Biochemist: The target is an antibiotic biosynthesis monooxygenase from Gammaproteobacteria, and the binder is a nanobody, numbered sequentially along the chain. Structures and binding effects here are all inferred by computation; none has been observed in an experiment.
Target: MIVIIATMKVKEGSGPEFESVMSELADAVRKDEPGNIQYTINLTSDGDYVILEKYKDQAAVQAHQKATHFKTSFPKLSQHLDGPPKIQFLKEVY
Starting nanobody: DVQLQESGGGLVQAGGSLRLSCAASGSLDDMLYVGWWRQAPGKEREFVARILSPDFKNLADSVKGRFTISIDSAENTLALQMNRLKPEDTAVYYCFAFNFYSYWGQGTQVTVSS

The two are predicted to dock like this:
Amino acid sequence: MIVIIATMKVKEGSGPEFESVMSELADAVRKDEPGNIQYTINLTSDGDYVILEKYKDQAAVQAHQKATHFKTSFPKLSQHLDGPPKIQFLKEVY
Amino acid sequence: DVQLQESGGGLVQAGGSLRLSCAASGSLDDMLYVGWWRQAPGKEREFVARILSPDFKNLADSVKGRFTISIDSAENTLALQMNRLKPEDTAVYYCFAFNFYSYWGQGTQVTVSS
């Protein structure tokens, strides 16, 4: 399985709008991506957003990256960011 | 893998103009995010301008009305037109692209003298 950690710094005051866009995206991922195991929106104690994603295999990751619901949502969420997303790709070992 | 190469930097007097260009080895139209960042001496790298889609462009407040960002799809280049340059615009300018991986150019120096 493949795990993704996406860390995003959101502009001050943009939290509610960012969460609204991300919640719609998360719902679409859970509904329309059979290879997705987890897609959760988390907040750190420092106020950063962390998206925890889990996929069955690399093909499922590629399906997510190409999905229309992702491509439609990404400009909307990105306008609320203070910098580029930080993405880490992990292979699950246990 | 995408490689980015900036050009067009140099020395210019205040009030002058420069046009930066960024050539990419992969299609810029396939990127989720393309843009320009800059780093002045002793400062952290800061956002300048970005394109999220043909209808979604953002510029930093400090450069709005002076800078214009564009993509030439035929030449596969990202451009930054910089007008009415000020000494505080002096920095190394970096081309940036994002498609789940972050791609940075090596940077081009812009120096604005008074």
The first variant carries two substitutions in CDR3: tyrosine in place of Phe96 and arginine in place of Ser102. One adds a hydroxyl, the other a long positive charge. What happens?

Structural biologist: Predicted binding is weaker, so the starting design remains the current lead. Neither the start nor this variant settles into a trustworthy modelled placement, so there are no contacts to explain the drop. Because the two substitutions come together, the blame can't be divided between them.

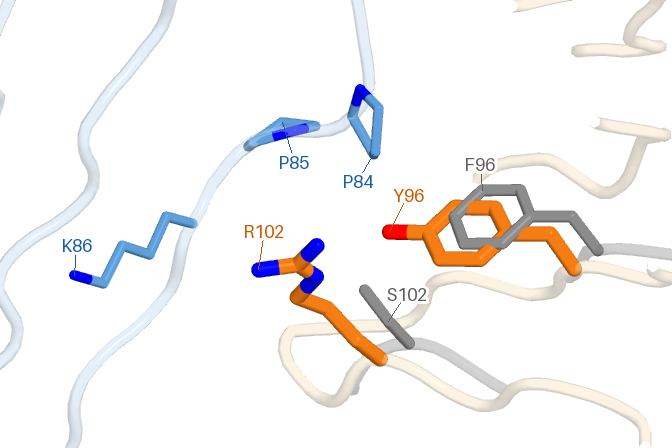
Close-up of tyrosine in place of Phe96 and arginine in place of Ser102, with old side chains in gray, new ones in orange and target residues Pro84, Pro85 and Lys86 in blue. Only one of the repeated predictions is pictured each time, with dashes for its possible hydrogen bonds; the text follows the consensus of the predictions, so the two can differ.

Biochemist: Next, leucine in place of Phe100, also in CDR3. The side chain stays greasy but loses its aromatic ring.

Structural biologist: This one is also predicted to bind more weakly, and the lead is unchanged. The model still can't place the nanobody reliably, so the contacts are silent on why. The loss of the ring is a possible cause, no more.

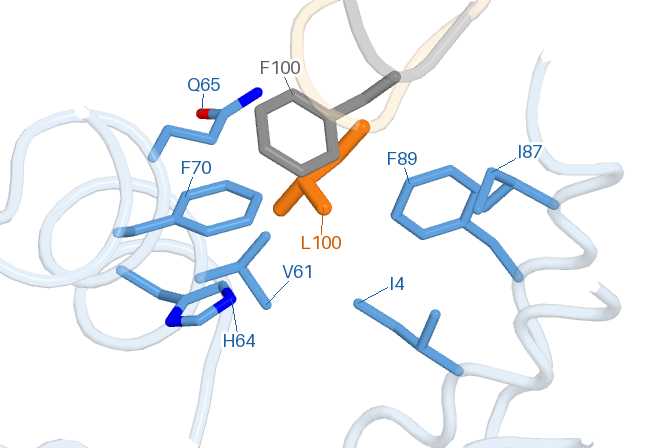
Close-up of leucine in place of Phe100, with target residues Ile4, Val61, His64, Gln65, Phe70, Ile87 and Phe89.

Biochemist: Take Ser102 alone now, with methionine in its place: small and polar becomes long and nonpolar.

Structural biologist: Weaker predicted binding again, and the start stays in front. With no dependable placement before or after, the result goes unexplained. It does show that a second, quite different side chain at 102 brings no gain.

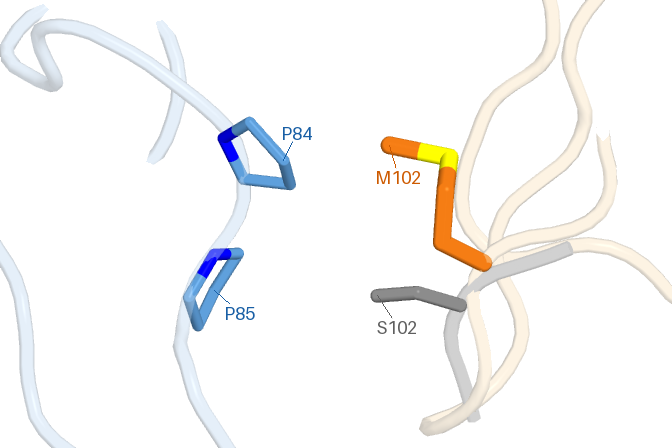
Close-up of methionine in place of Ser102, with target residues Pro84 and Pro85.

Biochemist: Moving to CDR2, isoleucine in place of Leu52 keeps the size and greasiness and only shifts the branching. Does that matter?

Structural biologist: Predicted binding is about the same, and the variant isn't carried forward. That fits so conservative a swap, though the model gives no firm contacts to test the idea.

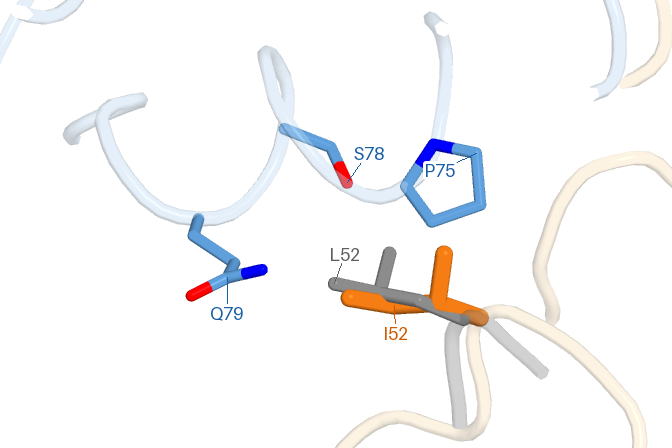
Close-up of isoleucine in place of Leu52, with target residues Pro75, Ser78 and Gln79.

Biochemist: And in CDR1, tryptophan in place of Leu32? That is a much larger, aromatic side chain.

Structural biologist: Predicted binding is weaker, and the lead holds. The extra bulk may not be accommodated at this position, but without a reliable placement that is only a guess.

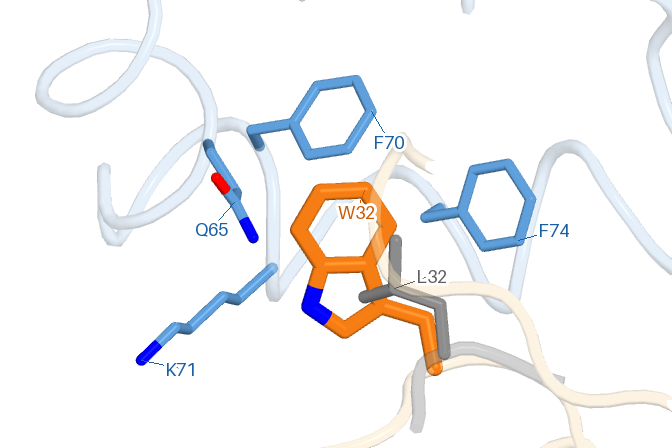
Close-up of tryptophan in place of Leu32, with target residues Gln65, Phe70, Lys71 and Phe74.

Biochemist: Back to CDR2, with leucine in place of Phe56, giving up a ring for a smaller aliphatic group.

Structural biologist: Predicted binding is stronger, and this variant becomes the current lead. The model now commits to a placement, in which Leu56 rests against the target's Pro75 and Gln79 on a helix. A compact nonpolar side chain plausibly suits the proline. What Phe56 was doing can't be said, as the start has no reliable contacts for comparison.

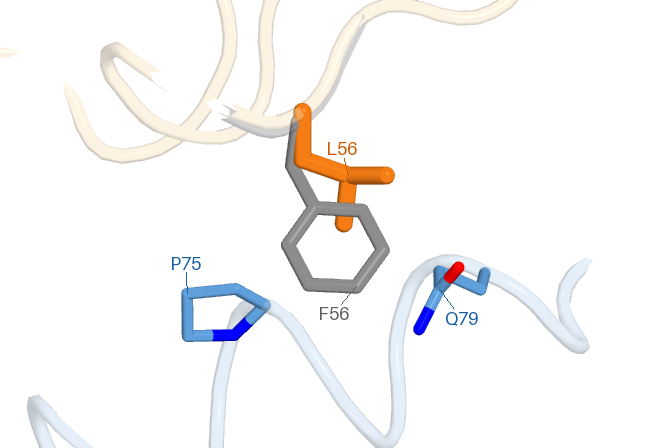
Close-up of leucine in place of Phe56, with target residues Pro75 and Gln79.

Biochemist: On that lead, tryptophan in place of Phe100 enlarges the aromatic surface in CDR3. Is there room for it?

Structural biologist: There seems to be: predicted binding is far stronger, and the lead changes again. Phe100 touches the target's Gln65 and Phe70. Trp100 keeps both and adds His64 plus three strand residues, Ile4, Ile87 and Phe89. The likely reason is that the larger ring system covers more of a mostly nonpolar patch.

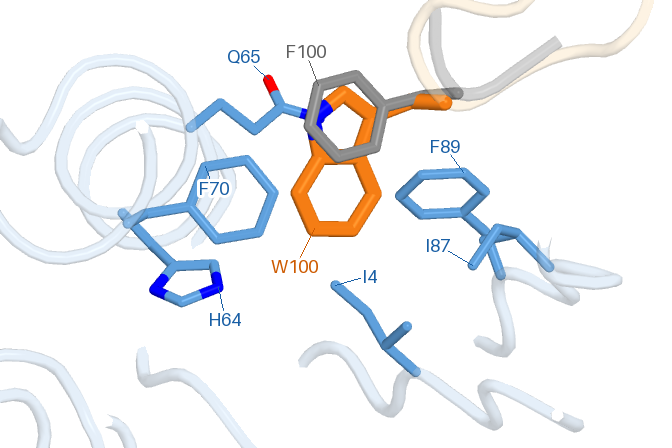
Close-up of tryptophan in place of Phe100, with target residues Ile4, His64, Gln65, Phe70, Ile87 and Phe89.

Biochemist: The next variant pairs two CDR3 substitutions: tryptophan in place of Phe98 and proline in place of Tyr101.

Structural biologist: Predicted binding is far weaker, so the lead stays. Trp98 keeps Phe98's contacts with the target's Phe74, Pro85 and Ile87 but loses Pro84, while Pro101 gives up Tyr101's contact with Phe89. Elsewhere, Leu32 loses Phe70, Ser53 loses Pro75 and Leu56 loses Gln79; the binder's Trp37 picks up Pro84. Proline is rigid and could disturb the loop, but the pair doesn't show which substitution does the harm.

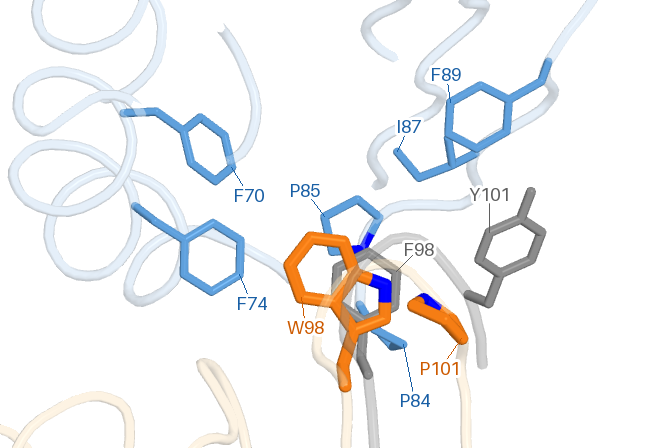
Close-up of tryptophan in place of Phe98 and proline in place of Tyr101, with target residues Phe70, Phe74, Pro84, Pro85, Ile87 and Phe89.

Biochemist: What about glutamine in place of Leu56, a polar side chain where the lead has a nonpolar one?

Structural biologist: Predicted binding is weaker, and the lead is kept. Leu56 sits snugly against the target's Pro75 and Gln79; Gln56 makes only slight contact with either. Ser53 also loses Pro75, and Trp100 loses Ile4. A polar amide probably gains little from a proline surface.

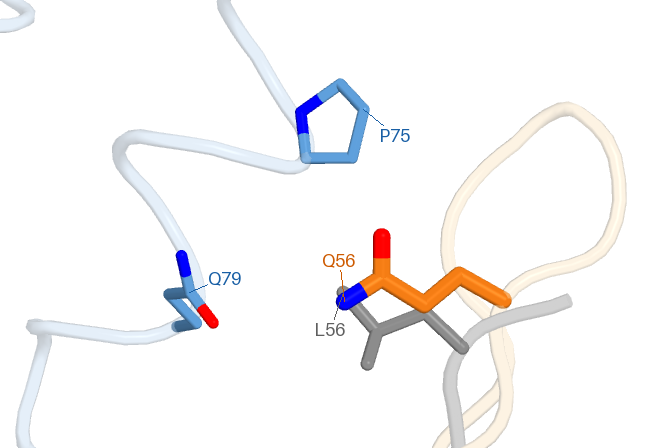
Close-up of glutamine in place of Leu56, with target residues Pro75 and Gln79.

Biochemist: Isoleucine in place of Leu52 comes up again, this time on the newer lead.

Structural biologist: Here predicted binding is weaker, where on the start it was unchanged. The lead stands. Ile52 touches the same target residues as Leu52: Pro75, Ser78 and Gln79. Around it, Ser53 loses Pro75 and Phe98 loses Pro84, although Trp37 gains Pro84 and Arg50 no longer lies near the like-charged Lys11 of the target. These mixed changes don't clearly account for the drop.

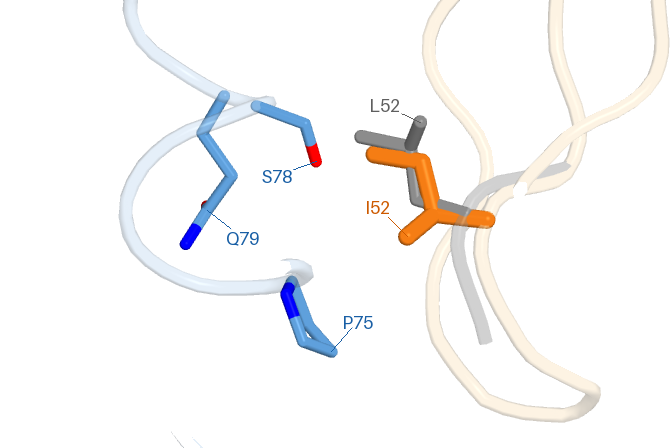
Close-up of isoleucine in place of Leu52 on the newer lead, with target residues Pro75, Ser78 and Gln79.

Biochemist: Now leucine in place of Trp100, which keeps a nonpolar group but removes the aromatic rings.

Structural biologist: Predicted binding is far weaker, and the lead is untouched. Trp100 spans the target's Ile4, His64, Gln65, Phe70, Ile87 and Phe89; with Leu100, the model no longer finds a dependable placement. Leucine is probably too small to cover that patch.

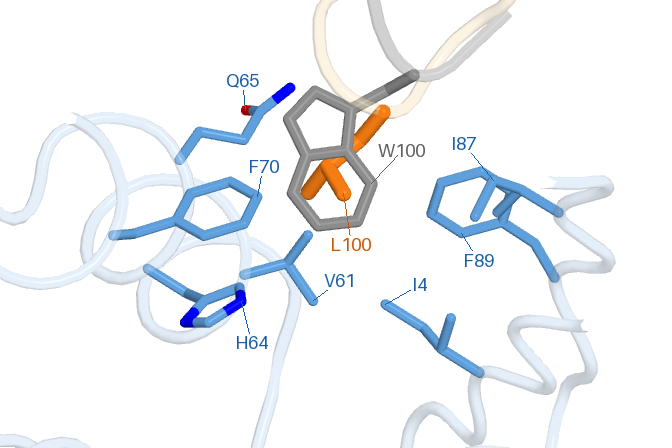
Close-up of leucine in place of Trp100, with target residues Ile4, Val61, His64, Gln65, Phe70, Ile87 and Phe89.

Biochemist: Another pair: phenylalanine in place of both Leu32 in CDR1 and Leu52 in CDR2. Do more rings help there?

Structural biologist: No, predicted binding is far weaker, and the lead remains. Phe32 keeps Leu32's contacts with the target's Phe70 and Phe74. Phe52 keeps Pro75 and Ser78 but exchanges Gln79 for Phe74. Tyr33 also gains Phe74, while Ser53 loses Pro75, Leu56 loses Gln79 and Arg50 moves away from Lys11. The added bulk may shift CDR2, but the two effects can't be separated.

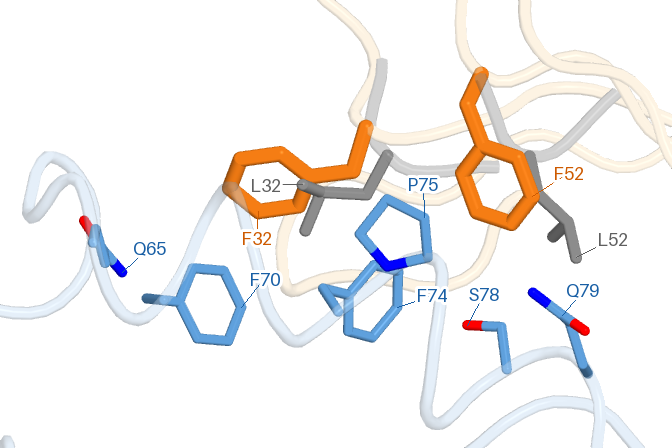
Close-up of phenylalanine in place of Leu32 and Leu52, with target residues Gln65, Phe70, Phe74, Pro75, Ser78 and Gln79.

Biochemist: Also in CDR2, histidine in place of Arg50 gives a shorter side chain with less positive charge.

Structural biologist: Predicted binding is far weaker, and the lead doesn't change. Arg50 hydrogen-bonds to the target's backbone at Ser78 and Leu81, despite sitting close to the positive Lys11. With His50, no reliable placement survives. Easing the charge clash evidently doesn't compensate, and the shorter histidine probably can't replace those hydrogen bonds.

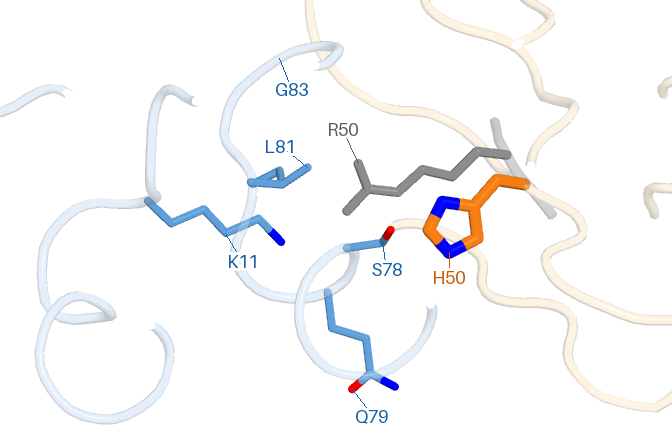
Close-up of histidine in place of Arg50, with target residues Lys11, Ser78, Gln79, Leu81 and Gly83.

Biochemist: At position 100 once more, valine in place of Trp100, smaller still than leucine.

Structural biologist: Predicted binding is far weaker, and the lead survives. As with leucine, the modelled placement becomes unreliable, and Trp100's broad set of contacts can no longer be counted on. Small size again looks like the problem, since valine is just as nonpolar in character.

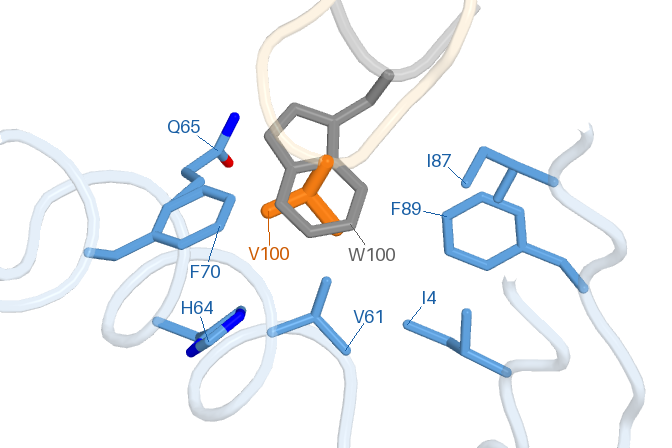
Close-up of valine in place of Trp100, with target residues Ile4, Val61, His64, Gln65, Phe70, Ile87 and Phe89.

Biochemist: And glutamate in place of Leu56, which puts a negative charge in CDR2?

Structural biologist: Predicted binding is weaker, leaving the lead in place. Glu56 only grazes the target's Pro75 and Gln79, which Leu56 covers well. Ser53 loses Pro75 and Phe98 loses Pro84, while Trp37 gains Pro84. A charged group has little to gain against proline, which may be why it fares poorly.

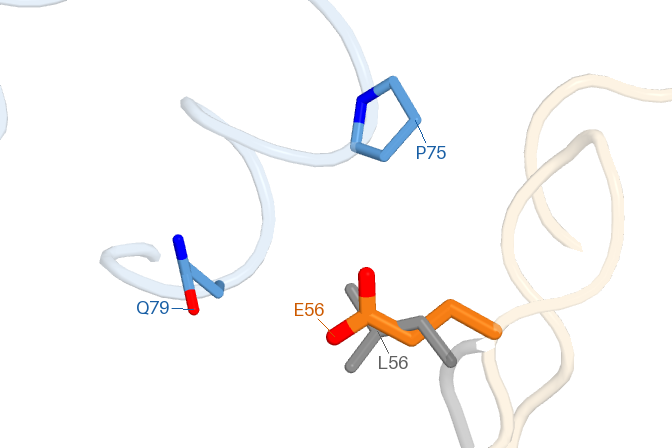
Close-up of glutamate in place of Leu56, with target residues Pro75 and Gln79.

Biochemist: In CDR3, leucine in place of Phe98 trades a ring for a smaller aliphatic side chain.

Structural biologist: Predicted binding is far weaker, and the lead is retained. Phe98 lies against the target's Phe74, Pro84, Pro85 and Ile87, and with Leu98 the model loses its firm placement. An aromatic ring probably covers this nonpolar surface better than leucine does.

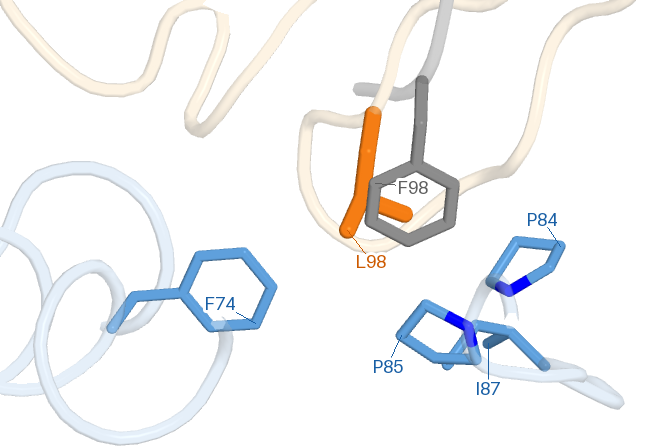
Close-up of leucine in place of Phe98, with target residues Phe74, Pro84, Pro85 and Ile87.

Biochemist: Then arginine in place of Leu52, long and positively charged.

Structural biologist: Predicted binding is far weaker, with no change of lead. Leu52 packs against the target's Pro75, Ser78 and Gln79; Arg52 leaves the model without a credible placement. Burying a charge where a nonpolar group sits is the likely cost.

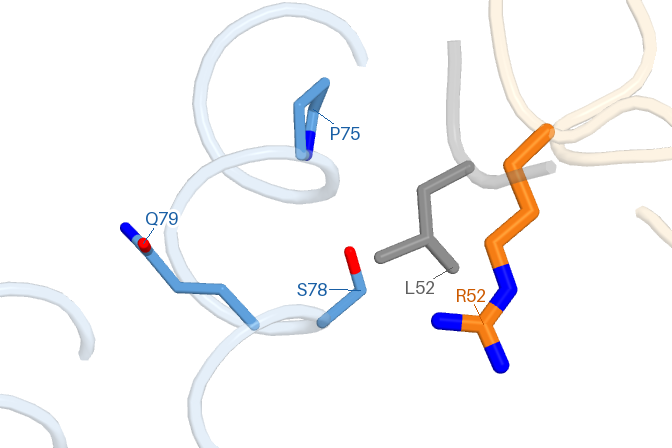
Close-up of arginine in place of Leu52, with target residues Pro75, Ser78 and Gln79.

Biochemist: Two substitutions seen before now appear together: glutamine in place of Leu56 and tryptophan in place of Phe98.

Structural biologist: Predicted binding is far stronger, and this variant becomes the current lead. Trp98 keeps all of Phe98's contacts, with the target's Phe74, Pro84, Pro85 and Ile87. Gln56 now hydrogen-bonds to Gln79. Tyr33 gains contacts with Phe74 and Asp82, including a hydrogen bond to the backbone of Asp82. Arg50 moves away from Lys11, though Ser53 loses Pro75. Glutamine alone weakened the previous lead, so the gain needs Trp98 or the combination; tryptophan alone isn't tested.

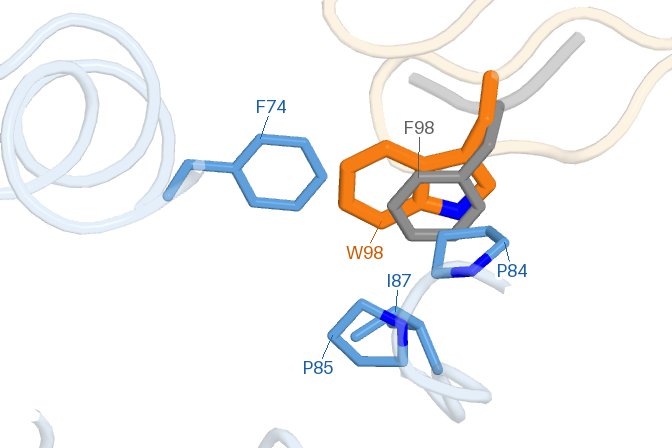
Close-up of tryptophan in place of Phe98, with target residues Phe74, Pro84, Pro85 and Ile87.

Biochemist: On this lead, leucine in place of Tyr101 removes both a ring and a hydroxyl from CDR3.

Structural biologist: Predicted binding is about the same, so the variant isn't adopted. Tyr101 packs against the target's Phe89, and Leu101 makes only a faint contact there. That contact appears to contribute little.

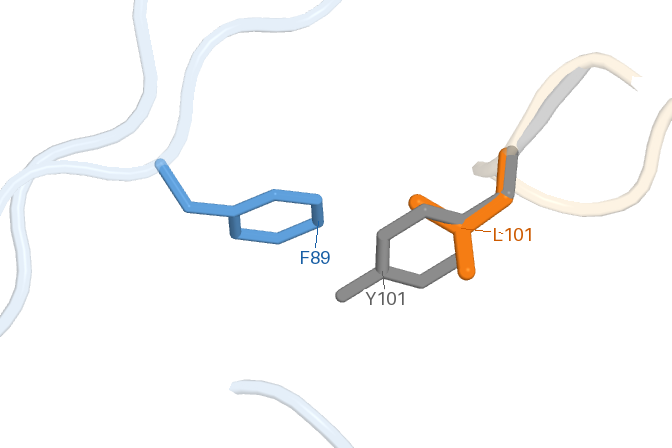
Close-up of leucine in place of Tyr101, with target residue Phe89.

Biochemist: Which design comes out best overall?

Structural biologist: The one pairing Gln56 with Trp98. Against the start it carries three substitutions: glutamine in place of Phe56, tryptophan in place of Phe98 and tryptophan in place of Phe100. Its predicted binding is far stronger than the start's, and its modelled interface is confident.
Best design: DVQLQESGGGLVQAGGSLRLSCAASGSLDDMLYVGWWRQAPGKEREFVARILSPDQKNLADSVKGRFTISIDSAENTLALQMNRLKPEDTAVYYCFAWNWYSYWGQGTQVTVSS

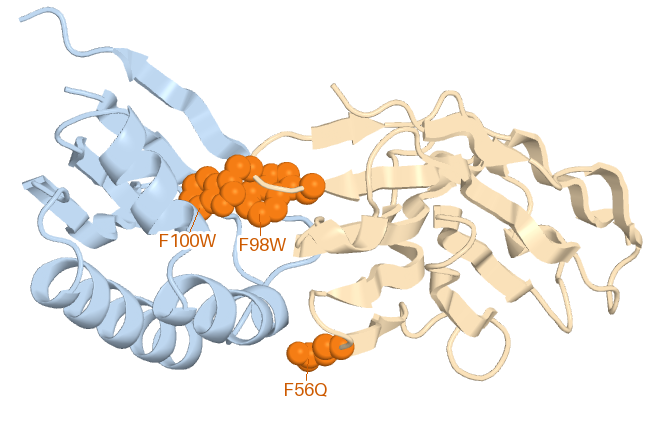
The whole final complex, with the target in pale blue, the nanobody in pale orange and the side chains that differ from the start, at 56, 98 and 100, as orange spheres.

Biochemist: So what does this target want from a binder?

Structural biologist: The predictions favor broad aromatic surface from CDR3, anchored by hydrogen bonds from CDR2. Position 100 wants tryptophan, which covers the target's His64, Gln65, Phe70, Ile87 and Phe89; phenylalanine is weaker, and leucine or valine is much worse. Position 98 also wants an aromatic ring against Phe74, Pro84, Pro85 and Ile87. Leucine fails there. Tryptophan appears in the best design, but its own share of the gain is unproven.

In CDR2, keep Arg50, which hydrogen-bonds to the target's backbone at Ser78, Leu81 and Asp82; histidine is a poor substitute. Keep Leu52 against Pro75 and Ser78. Isoleucine is neutral at best, and arginine is much worse. Position 56 depends on its surroundings: leucine beats glutamine or glutamate beside Phe98, yet glutamine works alongside Trp98, where it hydrogen-bonds to Gln79.

In CDR1, Leu32 sits against Phe70 and Phe74, and tryptophan there weakens predicted binding. Phenylalanine at 32 and 52 together is harmful, with the blame unassigned. Tyr33 is worth keeping for its contacts with Phe74 and the loop from Asp82 to Pro84, although no variant tests it.

Position 101 tolerates leucine; proline was tried only in a failed pair. At 102, methionine weakens predicted binding, and arginine did no better when paired with tyrosine at 96. Overall, avoid shrinking the aromatic side chains at 98 and 100, putting a charge at 52 or 56, or giving up Arg50.